The binder, a nanobody, covers a largely hydrophobic surface of Exosporium protein C from Bacillales, formed by β-strands and adjoining loops. Every structure and change in binding here comes from computation, not measurement.

Target sequence: MSNISKIIKSSGILNNFNFQAFLVDVEVANLDPDDDRKALVKIFSWNNNIPTLLPVLSFNGPNLTEGNGGAITIKESTTCSFVAFTTGVFAYEVRVTLFNTSENVVVTSQGIELSGNNVVGQTVLDKDFKTVDLD

Starting nanobody, numbered sequentially along the chain: QVQLQESGGGLVQPGGSLRLSCAASGLTDGIDLMSWYRQAPGKERELVATTEHIIDFIQYADSVKGRFTISRDNAKNTVSLQMNSLKPEDTAVYYCNLWRQDSGGRGTYWGQGTQVTVSS

The predicted pose of the binder on its target:
């Protein structure tokens, strides 16, 4: 019997001072040319230093779905976008769980303002996510 | 292909009203931020009003609050801007803007613009 391994990566807590970001966009890219990857994206509000799970919308193929609590299979050589609205959210965290392997998976997170532009200071590159052990 | 069709501009007296409309076609499932911008001669384009339908978000520029109302008809993918109590400083070309994110990524689309002139 094989165990299912998990790798949990956290962006840390990002300040959304003055609510500059309207939404946060998390891109999970599976760069593996042959094999699918499985990811679960949770986005937390940390308003008042208390984590509250935000609704997450995901794009996997042509469909937009609410993916709260559900892992998404990301086909080889594709990406999946995960989005949460950050209206009224003045601090947030992106938490990505990768199942079995993180090989060739790259994660980025980007705060997006109403203009559609990236919010300066709200980009988290893959190398800046911290692997955490939450049991 | 995403396309925007604007209508409703014109010449009006101060204190009058106009209603702008923008119909979006070619939309798939996605996040849509629909906005009106305006640009007066010699000035930079500025946000007037914006709406997002999933969370029922609406925001106005301070200069138009209480006078302008943005609304969206989700069945027709049409955004409207009701402009009341118009002032000469509202004279500008008004642009419909759509920012969207769908399975193909992010994109920004602009209408052709419609002239609004407020003069006595």
């Amino acid at each position: 019997m094989s165990n299912i391994s998990k790798i949990i990566k956290s962006s840390g807590i990002l300040n959304n001072f003055n609510f500059q970001a309207f939404l946060v966009d998390v891109e999970v890219a599976n760069l593996d040319p042959d094999d699918d990857r499985k990811a679960l994206v949770k986005i937390f509000s940390w308003n008042n230093n208390i984590p509250t799970l935000l609704p997450v919308l995901s794009f996997n193929g042509p469909n937009l779905t609410e993916g709260n609590g559900g892992a998404i299979t990301i086909k080889e050589s594709t990406t999946c976008s995960f989005v949460a609205f950050t209206t009224g959210v003045f601090a947030y965290e992106v938490r990505v769980t990768l199942f079995n392997t993180s090989e060739n998976v790259v994660v980025t997170s980007q705060g997006i303002e109403l203009s559609g532009n990236n919010v300066v200071g709200q980009t988290v590159l893959d190398k800046d996510f911290k692997t955490v052990d939450l049991d | 292909q995403v396309q925007l069709q604007e209508s409703g501009g014109g010449l009006v007296q101060p204190g009058g009203s106009l209603r702008l409309s923008c119909a979006a076609s070619g939309l798939t499932d996605g996040i849509d931020l629909m906005s009106w911008y305006r640009q007066a001669p010699g000035k930079e384009r500025e946000l007037v009003a914006t709406t997002e339908h999933i969370i029922d978000f609406i925001q106005y520029a301070d200069s138009v609050k209480g006078r302008f109302t943005i609304s969206r008809d989700n069945a027709k993918n049409t955004v409207s801007l009701q402009m009341n109590s118009l002032k000469p400083e509202d004279t500008a070309v008004y642009y419909c803007n759509l920012w969207r994110q769908d399975s193909g990524g992010r994109g920004t689309y602009w209408g052709q613009g419609t002239q609004v002139t407020v003069s006595s």

Each trial mutates the parent sequence, the best nanobody so far.

## Trial 1

Q: How does T50I+R106Y look for binding?

A: Poor; predicted binding deteriorates. The pose shifts, and CDR2 position 50 moves from target Leu114 to Phe22. In CDR3, Tyr106 gives up arginine's hydrogen bond to target Asn118, instead bonding to Asp25 and lying against Ile112.

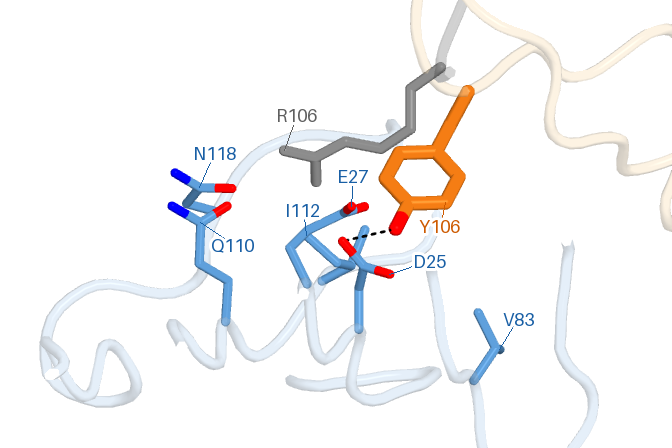
R106Y near target Asp25, Ile112 and Asn118, with the old side chain gray, the new orange and the target blue. The close-ups each come from a single predicted structure, whose polar contacts are dashed; the text goes by what most predictions agree on, which may be fewer bonds.

## Trial 2

Q: Is binding lost with I54L+S103P?

A: Yes, predicted binding declines, and no reliable pose emerges. The parent's Ile54 (CDR2) rests on target Leu57 and Phe85, and its Ser103 (CDR3) on Pro62. Altered branching or proline's rigidity could spoil the fit.

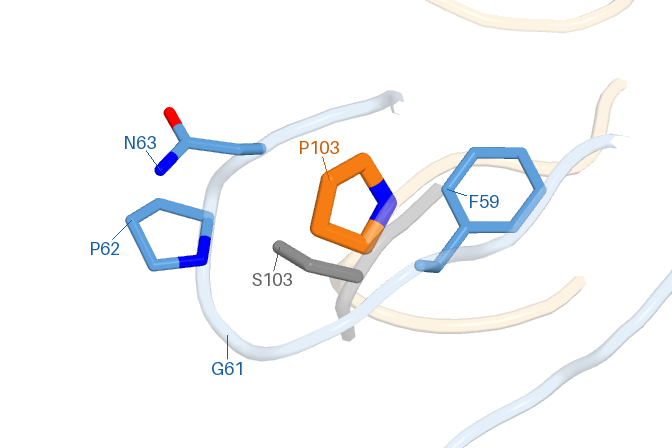
S103P beside target Phe59, Gly61 and Pro62.

## Trial 3

Q: Which direction does affinity move with I55P+F57Q?

A: Sharply downward in the prediction, leaving the pose uncertain. In the parent's CDR2, Ile55 covers target Phe85 and Thr87, while Phe57 meets Phe22, Thr87 and Leu114. Proline may distort the loop, and polar glutamine probably suits this greasy patch poorly.

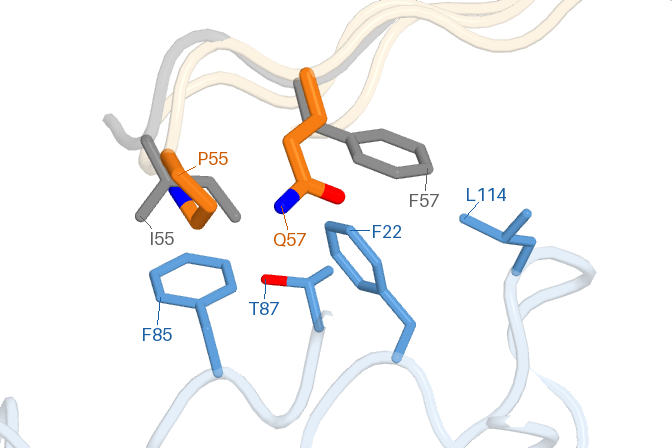
I55P+F57Q laid onto the parent's pose, near target Phe22, Phe85 and Thr87.

## Trial 4

Q: Any binding penalty from E52I+F57M?

A: Yes, a predicted penalty, with no dependable pose. Despite its charge, the parent's Glu52 (CDR2) lies against target Phe22 and Phe85. Both replacements are hydrophobic, so greasiness alone seems insufficient here.

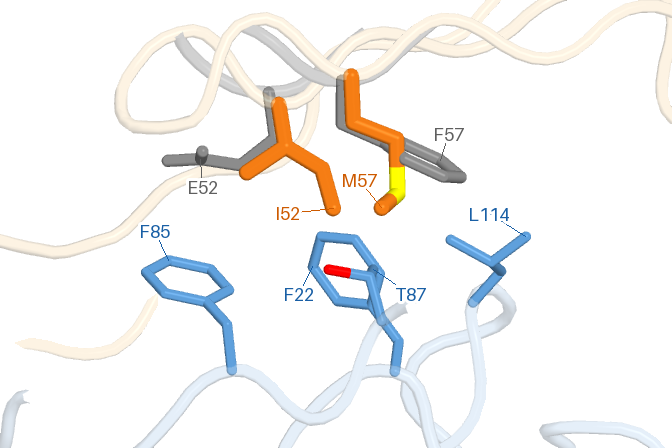
E52I+F57M laid onto the parent's pose, near target Phe22, Phe85 and Leu114.

## Trial 5

Q: How does L33R+F57I look for binding?

A: Very poor; modelled binding deteriorates greatly, and the pose is unresolved. Arginine brings a charge to where Leu33 (CDR1) touches target Phe22 and Leu114, while isoleucine removes the ring at binder position 57. Either could be costly.

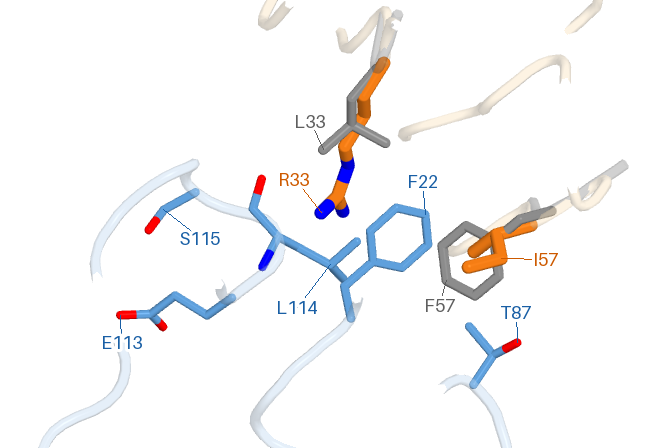
L33R+F57I laid onto the parent's pose, near target Phe22 and Leu114.

## Trial 6

Q: Is binding lost with W99T+D102F?

A: Yes, computed binding declines, without a trustworthy pose. In the parent's CDR3, Trp99 spans target Leu23, Ile112 and Gly116, whereas Asp102 only grazes Phe59. Threonine may be too small to replace that ring.

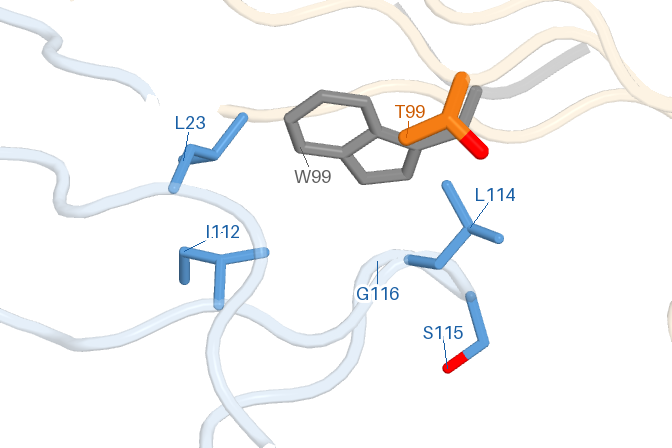
W99T beside target Leu23, Ile112 and Gly116.

## Trial 7

Q: Which direction does affinity move with Q101F+S103A?

A: Upward, as predicted, making this the parent sequence. In CDR3, Gln101 hydrogen-bonds to target Asp25 and touches Phe59. Phe101 forfeits the bond but packs against both, plus Ser81, Val83 and Ile112. Ala103 keeps serine's contact with target Pro62. The ring's wider coverage plausibly explains the gain, though neither mutation is tested alone.

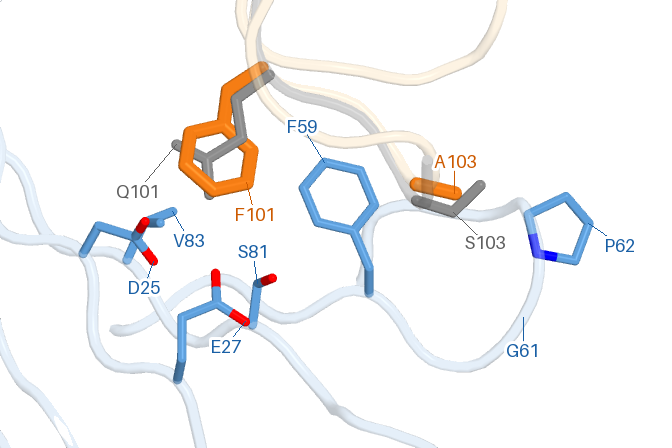
Q101F+S103A among target Asp25, Phe59, Pro62 and Val83.

## Trial 8

Q: Any binding penalty from W99F+D102T?

A: None; it's a predicted bonus, and both mutations join the parent sequence. Phe99 retains tryptophan's contacts with target Phe22 and Gly116 but loses Leu23 and Ile112. Thr102, like aspartate, merely brushes target Phe59, which binder Ala103 now reaches. Binder Arg106 trades a salt bridge with target Asp25 for a hydrogen bond to Gly116's backbone. These mixed changes leave the gain unexplained.

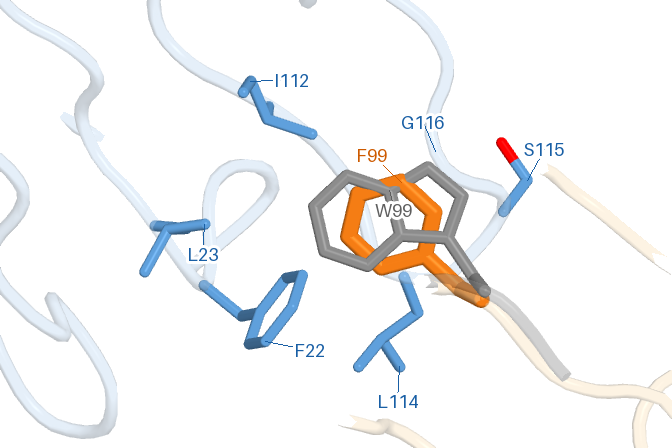
W99F beside target Phe22, Leu23, Ile112 and Gly116.

## Trial 9

Q: How does D56N+F57Y look for binding?

A: Unremarkable, with predicted binding about unchanged, so the parent stays. CDR2 position 56 makes no lasting contact either way. Tyr57 keeps an aromatic ring on target Thr87 while exchanging Leu114 for Phe22.

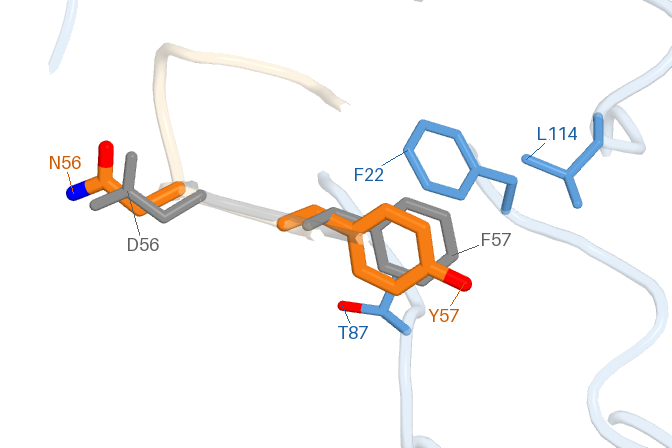
D56N+F57Y near target Phe22, Thr87 and Leu114.

## Trial 10

Q: Is binding lost with A103Y+R106K?

A: Yes, modelled binding declines. Tyr103 adds target Gly61 to alanine's contacts with Phe59 and Pro62. Arg106 packs on target Ile112 and hydrogen-bonds to Asn118 and the Gly116 backbone, but Lys106 only skims Ile112 and Asn118. Positive charge may not substitute for arginine's forked hydrogen-bonding tip.

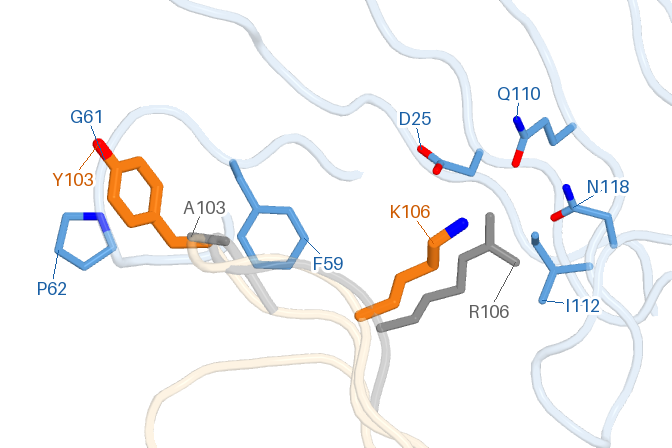
A103Y+R106K near target Phe59, Pro62, Ile112 and Asn118.

## Trial 11

Q: Which direction does affinity move with F101M+R106F?

A: Steeply downward by prediction, with no convincing pose. The pair removes the ring lying between target Phe59, Val83 and Ile112, along with the side chain that bonds to Gly116 and Asn118. Both losses may contribute.

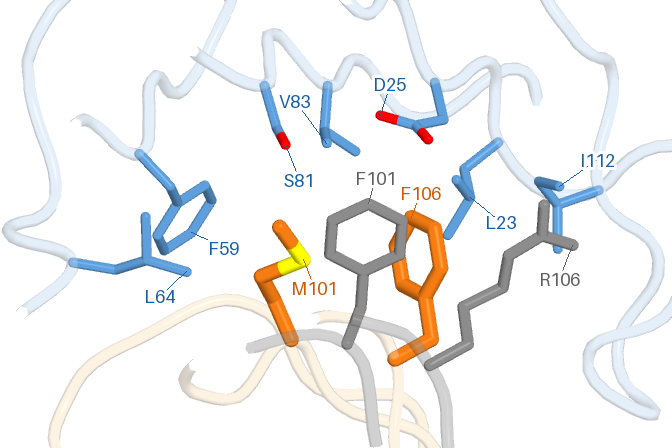
F101M+R106F near target Asp25, Phe59, Val83 and Ile112.

## Trial 12

Q: Any binding penalty from G30S+R106S?

A: Yes, a heavy predicted penalty. Ser30 (CDR1), like glycine, hardly touches target Phe59 and Leu64. Ser106 keeps none of arginine's contacts with target Ile112, Gly116 and Asn118. Its short reach is the likelier cause, although losing glycine's flexibility could matter.

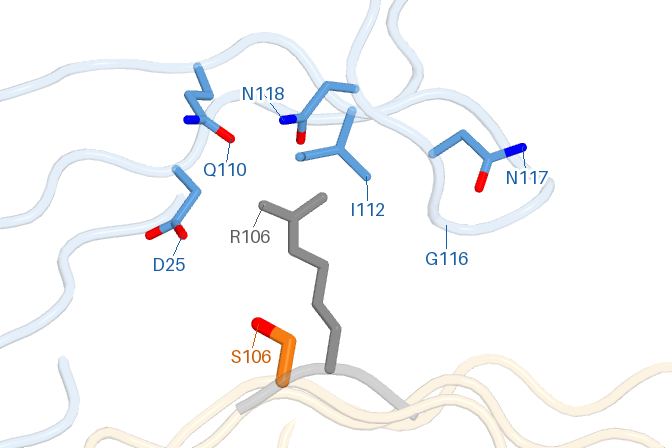
R106S near target Ile112, Gly116 and Asn118.

## Trial 13

Q: How does F57L+F101M look for binding?

A: Poor; computed binding deteriorates. Binder Leu57 scarcely reaches target Thr87 and Leu114, where phenylalanine sits snugly. Met101 holds target Asp25 and Val83 but loses Phe59, Ser81 and Ile112. Flat rings appear to cover these surfaces better.

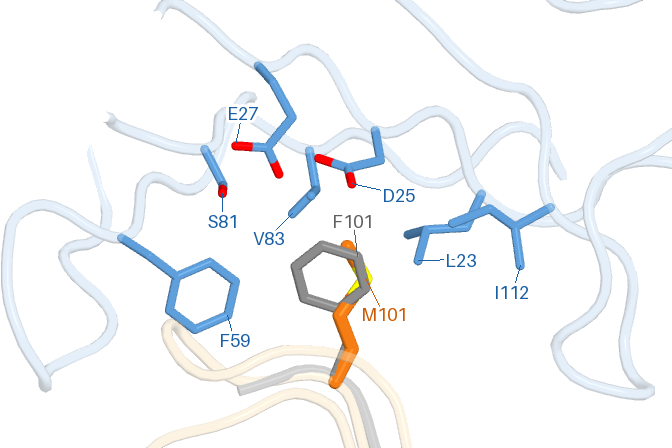
F101M among target Asp25, Phe59, Val83 and Ile112.

## Trial 14

Q: Is binding lost with I54E+F57L?

A: Yes, predicted binding declines severely. Glu54 loses isoleucine's contact with target Phe85, touches Leu57 and lies near the like-charged Glu66. The binder's Leu57 keeps target Thr87 but not Leu114. Charge repulsion may explain why this fares worse than trial 13, which shares F57L.

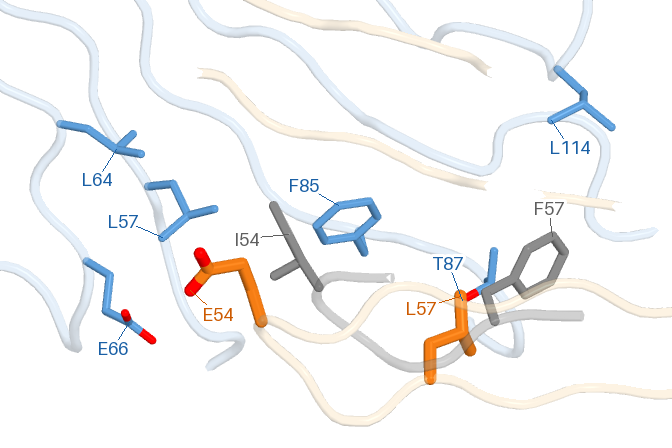
I54E+F57L near target Leu57, Glu66, Phe85 and Thr87.

## Trial 15

Q: Which direction does affinity move with L33A+R100S?

A: Upward in the model, and the pair enters the parent sequence. Ala33 keeps leucine's contact with target Phe22 but releases Leu114, as does binder Phe57. Framework Leu47 now meets target Leu114, and binder Phe99 reaches Ile112. CDR3 position 100 has no steady contact before or after. A smaller residue 33 may let the binder settle, though R100S could act indirectly.

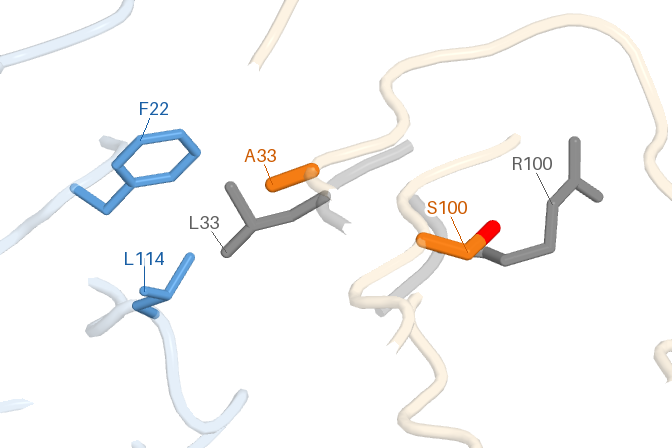
L33A+R100S with target Phe22 and Leu114.

## Trial 16

Q: Any binding penalty from D29S+F57Y?

A: Essentially none is predicted, and no bonus either, so the parent stays. In CDR1, Asp29 hydrogen-bonds to the backbone of target Leu64, whereas Ser29 just grazes that loop. Tyr57 matches phenylalanine's contacts with target Phe22 and Thr87.

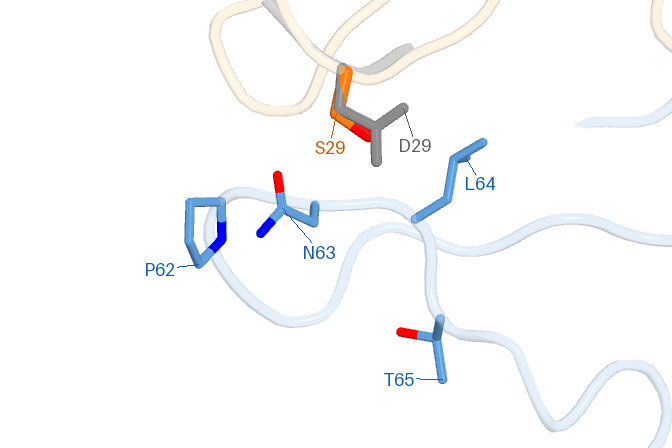
D29S beside target Pro62, Asn63 and Leu64.

## What the target wants

The best design comes from trial 15. It carries L33A+W99F+R100S+Q101F+D102T+S103A, has a confidently modelled interface, and is predicted to bind far better than the start.

Final sequence: QVQLQESGGGLVQPGGSLRLSCAASGLTDGIDAMSWYRQAPGKERELVATTEHIIDFIQYADSVKGRFTISRDNAKNTVSLQMNSLKPEDTAVYYCNLFSFTAGGRGTYWGQGTQVTVSS

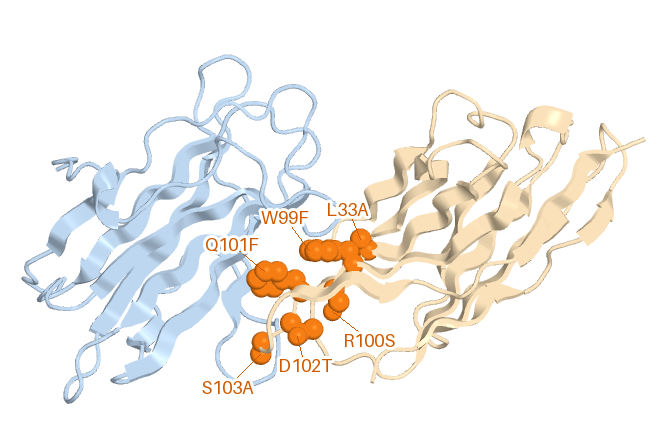
The final complex, target pale blue and binder pale orange, with side chains that differ from the start as orange spheres.

Although mutations are only tested in pairs, the predictions favor aromatic rings at three binder positions: Phe101 amid target Phe59, Val83 and Ile112; Phe99 against Phe22, Leu23 and Gly116; and phenylalanine or tyrosine at 57, over Phe22 and Thr87. They also favor keeping Arg106, which hydrogen-bonds to target Asn118 and the Gly116 backbone.

Around these, the binder's hydrophobic Ile31, Ile54 and Ile55, together with Glu52, cover target Phe85, while its Leu47 and Thr50 meet Leu114. Small alanines suit binder positions 33 and 103.

The predictions argue against designs that replace Arg106, remove the favored rings, put proline at 55 or 103, or place charge at 33 or an acid at 54, near target Glu66.